Side-chain replacements in a nanobody against an archaeal Nmd3 protein

The target is an Nmd3 N-terminal domain-containing protein from Archaea.

Target sequence: MSKSTHFNNPKYFEAIIQLRPYNQEVFEFIEKQIQNKNNQEYFISKIEELKTGIDIYFSSQRYARTLGQLLKRKFPKGELLITKKMHTRDRMTDRELSRATVLFRLKKKRDDVKEE

Starting nanobody, numbered sequentially rather than by an antibody scheme: QVQLVESGGGVVQPGRSLRLSCAASGFTFRIINRGWYRQAPGKQRELVASILLEGPNINYADSVKGRFTISRDNSKNTMYLQMNSLKPEDTAVYYCATKVLDRSRFITYWGQGTQVTVSS

Computed backbone of the complex, before any changes:
């Protein structure tokens, strides 16, 4: 069963939330949303720190996309971009897989680039 | 059982330095964030400095940038806050905090706090 296979693979993921750049207020908002949704429909398989920001790997694509929409609502000046890559079949499980990237980007103010 | 124990607080004159330590033990979950917070009487607790994962993402409150440095020593499970050029407005109880990931949620553990007093 897919739930059993996914829970036994702690590295499994269906989506990546990408925060660019790292912003503590944005990250804390995500933390609060996760704490308010104490269910067993997802887990976080990995958090990866990058020079440009943070990637958060979610086992549930639906949950990650919902978080992206909440981010845009809470921080409307940010840019939300959701892309999806389809995989026809996962040979290990003989199942169709798709993965999403949920990019949330805070832009620099125009004043920071005004001198050009 | 997770325990965080702060030390290194005290009373100092403006312009002096202090180094706070936070010894950690008993962690069984993945550590996501380590940080220092402070609370002055009658005010809300505020972030001073934090380290995300292993770095390089370190965040400082604007009021302490250039004066305070957060660091850690993994061999001792200890986090530090070097506080230079101390000002009276830095007077507060300082708390260390460690945030861990429990599969699907974040949990924050707090120390008991250490008093820092900067007075002329």
């Amino acid at each position: 069963m897919s739930k059993s296979t996914h829970f036994n693979n702690p590295k499994y993921f269906e989506a990546i939330i990408q925060l660019r750049p790292y912003n503590q207020e944005v990250f804390e908002f995500i933390e609060k949303q996760i704490q308010n949704k104490n269910n067993q429909e997802y887990f976080i398989s990995k958090i990866e720190e990058l020079k440009t920001g943070i990637d958060i790997y979610f086992s549930s694509q639906r949950y990650a996309r919902t978080l992206g929409q909440l981010l845009k609502r809470k921080f409307p000046k940010g840019e939300l971009l959701i892309t999806k890559k389809m995989h026809t079949r996962d040979r290990m499980t003989d199942r169709e897989l798709s993965r999403a990237t949920v990019l949330f980007r805070l832009k620099k103010k125009r004043d920071d680039v005004k001198e050009e | 059982q997770v325990q965080l124990v702060e030390s290194g607080g005290g009373v100092v004159q403006p312009g002096r330095s202090l180094r706070l330590s936070c010894a950690a033990s008993g962690f069984t979950f993945r550590i996501i964030n380590r940080g220092w917070y402070r609370q002055a009487p009658g005010k809300q607790r505020e972030l001073v400095a934090s380290i995300l994962l292993e770095g390089p993402n370190i965040n400082y409150a604007d009021s302490v940038k250039g004066r305070f440095t957060i660091s850690r020593d993994n061999s001792k499970n200890t986090m530090y806050l070097q506080m230079n050029s101390l000002k009276p407005e830095d007077t507060a109880v300082y708390y260390c905090a460690t945030k861990v990931l429990d599969r699907s949620r974040f949990i924050t553990y707090w120390g008991q706090g250490t008093q820092v007093t900067v007075s002329s």

All structures and binding outcomes described here are computed predictions, not measurements.

The first candidate carries K99→R in the binder's CDR3, where the lysine lies against target E31 and forms a salt bridge with it. The predicted effect is neutral, so the starting sequence remains the working design. Arginine makes the same salt bridge, which suggests that either positive side chain can serve.

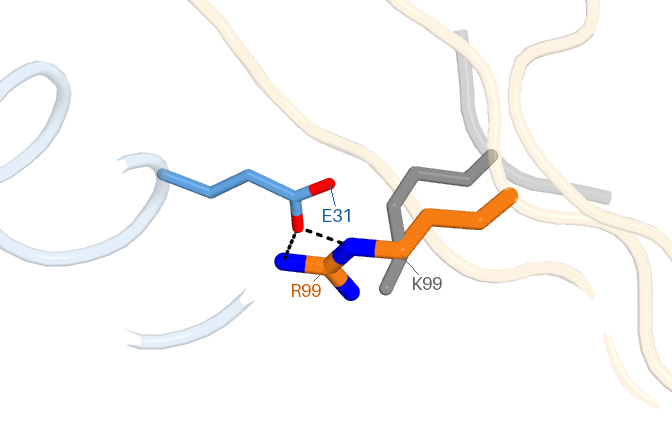
K99→R beside target E31, with the old side chain gray, the new one orange and the target's residues blue. The close-ups each come from a single predicted structure, whose polar contacts are dashed; the text follows the consensus of the predictions, so the two can differ.

The next replacement is R105→Y, at a CDR3 arginine that only grazes target I34. Predicted binding is essentially unchanged, and R105 stays. The tyrosine merely brushes target N39, so neither side chain appears to contribute much.

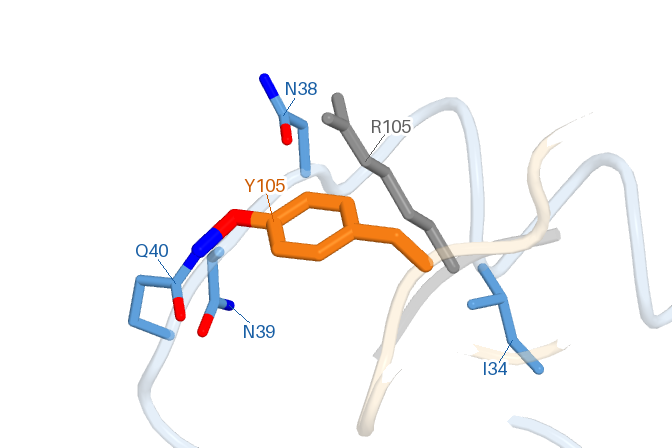
R105→Y with target I34, N38, N39 and Q40.

Candidate 3 combines I32→F + R105→Y + F106→R. In CDR1, I32 rests on target F27 and I47. R105 is peripheral, while F106 sits among target F27, E31, I34, I44 and I47 and hydrogen-bonds through its backbone to Q35. The candidate is predicted to bind more weakly and is dropped. It has no reliable bound arrangement to inspect. Placing a charge on a largely hydrophobic patch is a plausible cause, but the replacements cannot be judged separately.

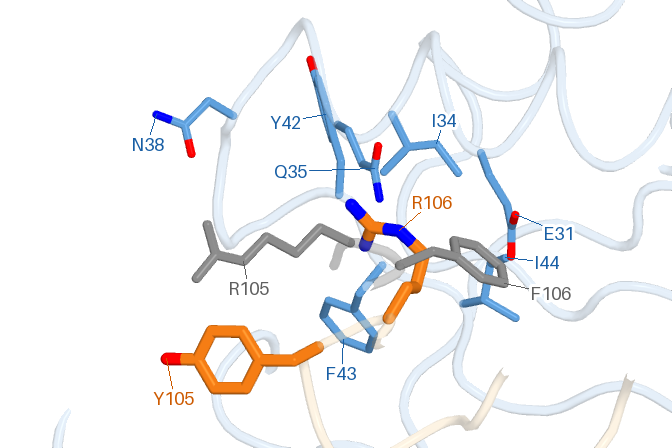
F106→R and R105→Y near target E31, I34, Q35 and I44.

Another combination is N33→D + L52→G + F106→D. Binder N33, in CDR1, lightly touches target Y22; L52, in CDR2, lies against target Y22, E49 and I54; and F106 covers the patch around target F27. The predicted effect is strongly negative, and none is kept. The complex cannot be modelled with confidence. Losing two hydrophobic side chains while adding acids near the target's glutamates may be responsible.

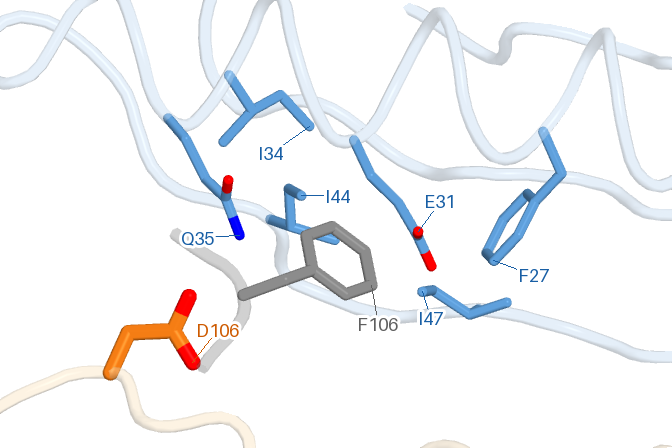
F106→D, laid onto the earlier design's pose, with target F27, E31, I44 and I47.

S104→G changes a CDR3 serine that leans on target Y42 and hydrogen-bonds to it through the serine backbone. This candidate is predicted to bind more tightly and becomes the working design. G104 forms a backbone-to-backbone hydrogen bond with target I44, a role previously held by binder R103. Elsewhere, binder N33 gains hydrogen bonds to target Y22 and Q24, and framework Y37 to target E28. Glycine's flexibility probably lets the loop settle differently against the target.

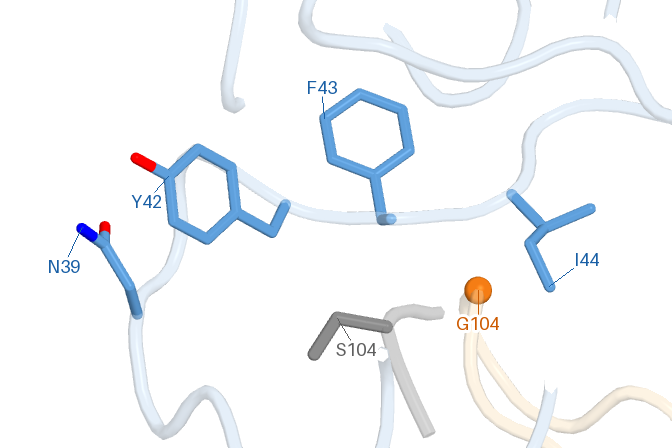
S104→G with target N39, Y42, F43 and I44.

Candidate 6 makes F106→R alone, replacing the ring that now contacts target F27, E31, I44 and I47. It is predicted to bind far more weakly and is discarded. No dependable pose emerges, but the likely lesson is that a possible pairing with target E31 cannot make up for lost hydrophobic packing.

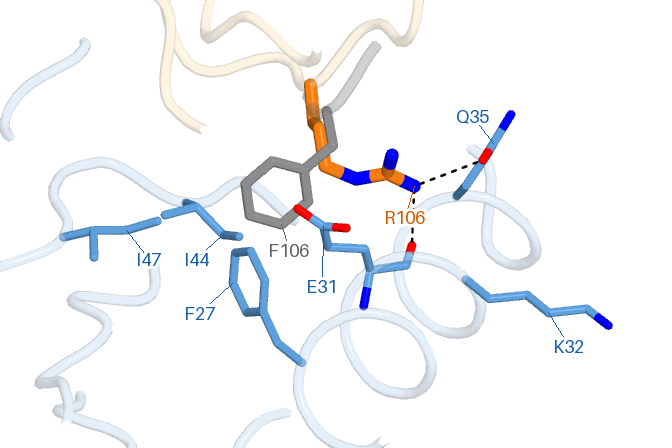
F106→R among target F27, E31, I44 and I47.

F106→K puts lysine in place of the same ring, over the same target residues. The predicted effect is negative and large, so phenylalanine stays. The binder's placement is again uncertain. That both positive residues fare poorly suggests this site needs a nonpolar side chain.

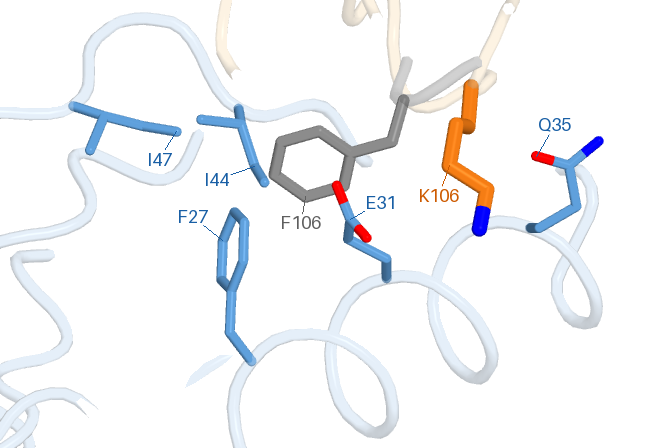
F106→K among target F27, E31, I44 and I47.

In CDR2, N57→G removes a side chain from a residue that touches target Y22, hydrogen-bonds to the backbone of L50, and bonds to E49 through both side chain and backbone. The candidate is predicted to bind more weakly and is set aside. Of these contacts, glycine retains only the backbone bond to E49, and binder E54 loses its own bond to that glutamate. The asparagine amide seems to help anchor the loop.

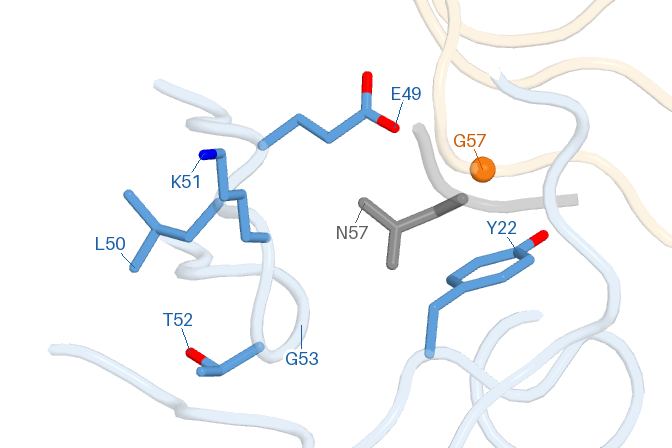
N57→G with target Y22, E49 and L50.

N57→E exchanges that amide, with its bonds to target E49 and L50, for a longer acidic group. The predicted effect is negative, and N57 is retained. Glutamate keeps the backbone bond but loses the side-chain bonds and brings its charge close to target E49. Repulsion may contribute, although the glycine result suggests that losing the amide is costly in itself.

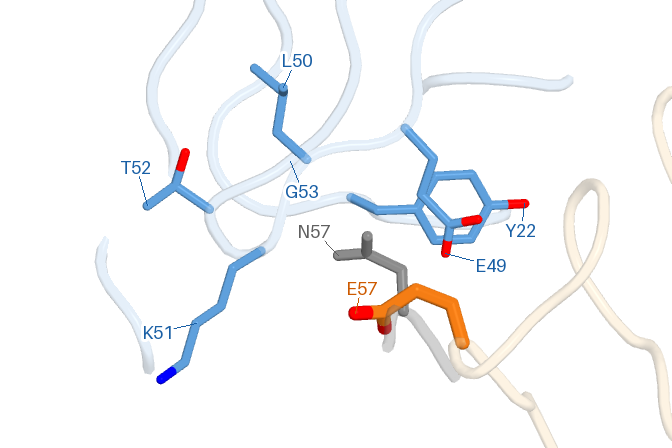
N57→E with target Y22, E49 and L50.

One position earlier, P56→L replaces a proline that rests against target E49. The predicted effect is positive, and L56 enters the working design. Leucine extends across target E49, L50 and K51, and the backbones of binder L56 and L53 both gain hydrogen bonds to E49. Proline has no backbone NH, so supplying that donor may matter as much as the added surface.

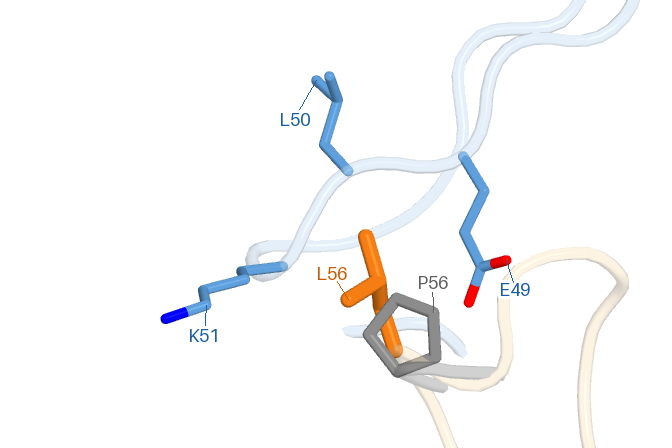
P56→L beside target E49, L50 and K51.

Candidate 11 carries I32→R, at a CDR1 isoleucine now in contact with target I47. It is predicted to bind more weakly, so I32 remains. Arginine scarcely reaches I47, and binder K99 loses contact with target F27. A charged group appears poorly suited to this edge of the hydrophobic patch.

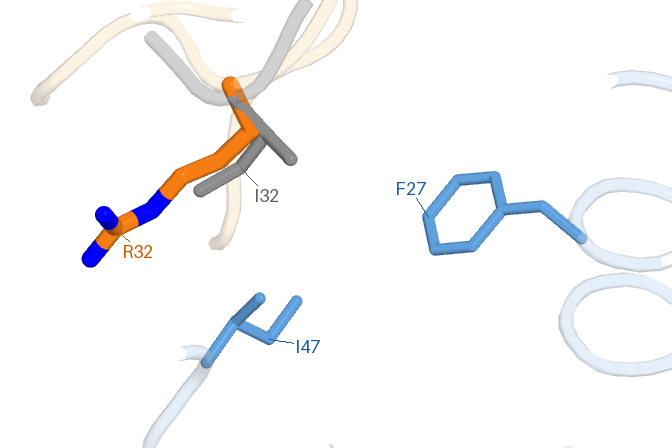
I32→R with target F27 and I47.

K99→N shortens and neutralizes the lysine that lies along target F27 and E31 and pairs with the latter's charge. Here the predicted effect is negative, and lysine is kept. Asparagine hydrogen-bonds to E31 but gives up both the salt bridge and the packing. Since arginine is tolerated, length and positive charge are probably what count.

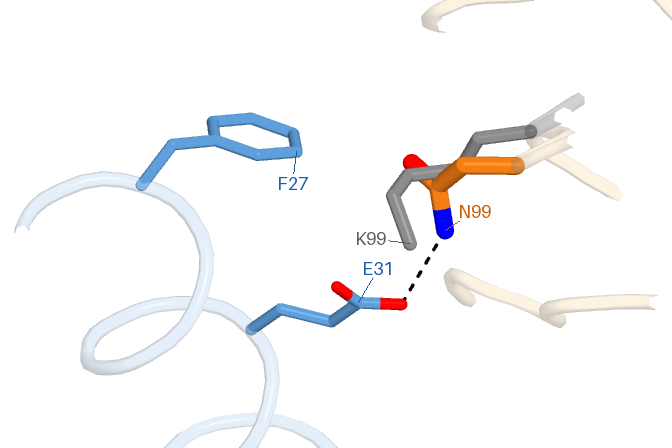
K99→N with target F27 and E31.

G104→I adds a branched side chain where the binder's backbone pairs with that of target I44. The candidate is predicted to bind more weakly and is not carried forward. Isoleucine makes contact with target F43, but the backbone bond disappears. Serine also lacks that bond, so the close approach may depend on having no side chain here.

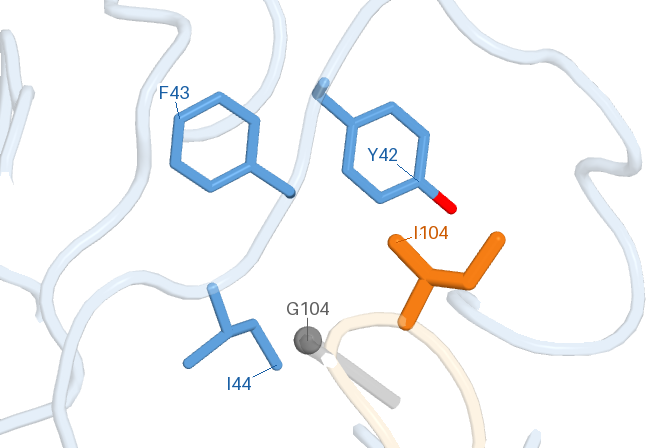
G104→I beside target Y42, F43 and I44.

With L52→F, an aromatic ring replaces the CDR2 leucine that meets target Y22, E49 and I54. The predicted effect is positive, making this the working design. Phenylalanine preserves those contacts and also reaches target F27 and I47. It probably fills the space between the target's helix and strands more completely.

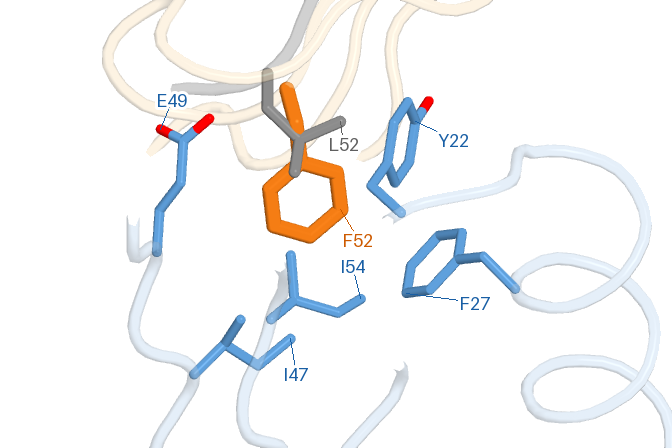
L52→F among target Y22, F27, I47, E49 and I54.

L56→D introduces an acid where leucine spans target E49, L50 and K51. Predicted binding hardly moves, and L56 stays. Aspartate keeps the backbone bond to E49 and forms a salt bridge with K51, perhaps offsetting its closeness to E49's negative charge. The similar showing of such different residues supports the idea that the backbone matters most here.

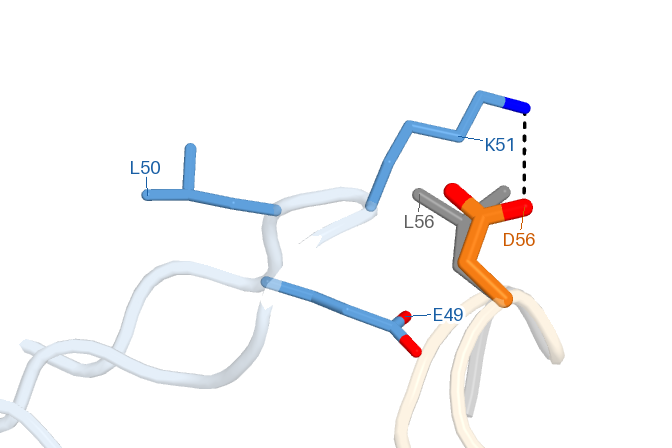
L56→D beside target E49, L50 and K51.

N59→Y alters a CDR2 asparagine that contacts target Y22 and Q24 and hydrogen-bonds to the Q24 backbone. The predicted effect is neutral, leaving the working design as it is. Tyrosine keeps only the packing against Q24, and binder N33 loses its contacts with target Y22, Q24 and F27. The contacts do not explain why these losses cost so little.

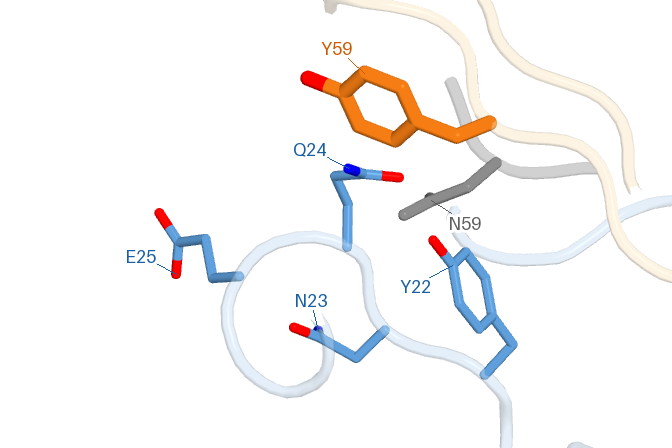
N59→Y with target Y22, N23, Q24 and E25.

F106→I substitutes a smaller, branched side chain for the ring lying on target F27, E31, I44 and I47. This candidate is predicted to bind more tightly and is adopted. Isoleucine still touches F27, E31 and I44 but gains no new partner, so the contacts alone do not account for the improvement. A compact nonpolar group may simply fit more comfortably.

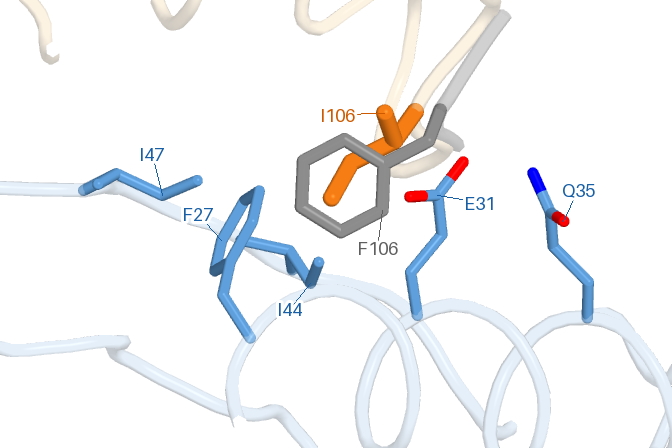
F106→I among target F27, E31, I44 and I47.

Candidate 18 makes S50→T + I51→R + L53→G in CDR2. S50 hydrogen-bonds to target Y22 and Q24, I51 grazes target Y22, and L53 rests on target E49. Together they have no clear predicted effect and are not kept. Threonine retains the bond to Y22 but not to Q24, arginine finds no lasting partner, and glycine only skims E49. These positions may be tolerant, or opposing effects may cancel.

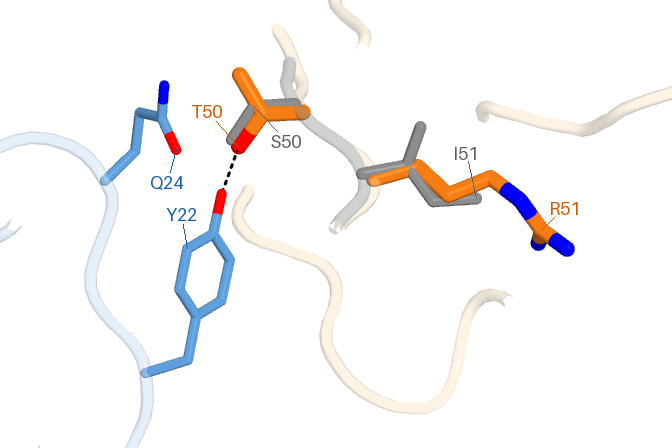
S50→T and I51→R with target Y22 and Q24.

F29→A + L53→G + I107→Y changes a residue in each CDR. Of these, only L53 contacts the target consistently, at E49. The predicted effect is positive, and all three join the working design. A29 and Y107 make no persistent contact, G53 hardly meets E49, and binder G55 loses its backbone bond to that residue. The contacts offer no explanation, and no single replacement can take the credit.

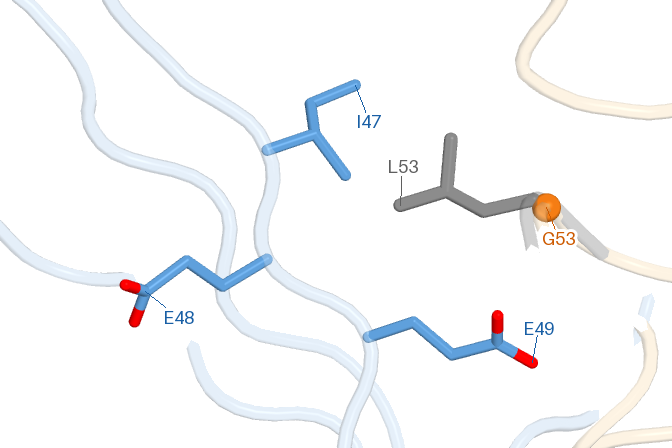
L53→G beside target I47, E48 and E49.

The best design overall thus carries F29→A + L52→F + L53→G + P56→L + S104→G + F106→I + I107→Y. It is predicted to bind far more tightly than the starting nanobody, with a confidently modelled interface.

Final sequence: QVQLVESGGGVVQPGRSLRLSCAASGFTARIINRGWYRQAPGKQRELVASIFGEGLNINYADSVKGRFTISRDNSKNTMYLQMNSLKPEDTAVYYCATKVLDRGRIYTYWGQGTQVTVSS

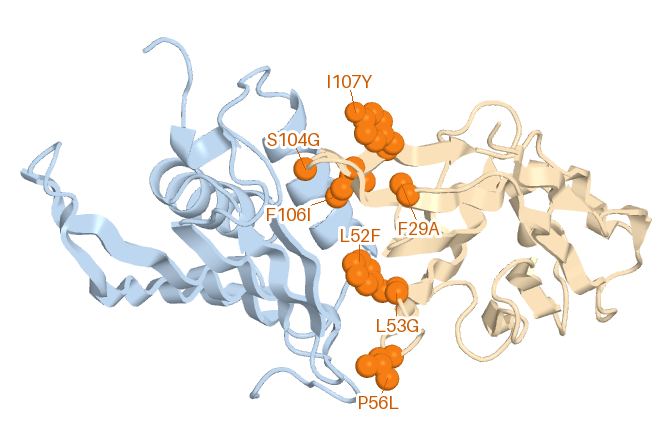
The final complex, with the target pale blue, the binder pale orange and the side chains that differ from the start as orange spheres.

Against this target, the predictions favor nonpolar cover for the surface formed by its Y22, F27, I44, I47 and I54. The binder supplies this with an aromatic ring at position 52 and a hydrophobic residue at 106, preferably isoleucine, supported by L101. Around that core, they favor a long, positive side chain at binder position 99 facing target E31, and asparagine at 57 for hydrogen bonds to target E49 and L50. Binder N33, Y37, S50 and N59 add polar contacts around target Y22, Q24 and E28.

The predictions also reward backbone contacts: glycine at binder position 104 pairs with target I44, and either leucine or aspartate at 56 offers a backbone bond to target E49 that proline lacks. The choices to avoid in the binder are a charge at 106 above all, arginine at 32, a short neutral residue at 99, bulk at 104, proline at 56 and loss of the amide at 57.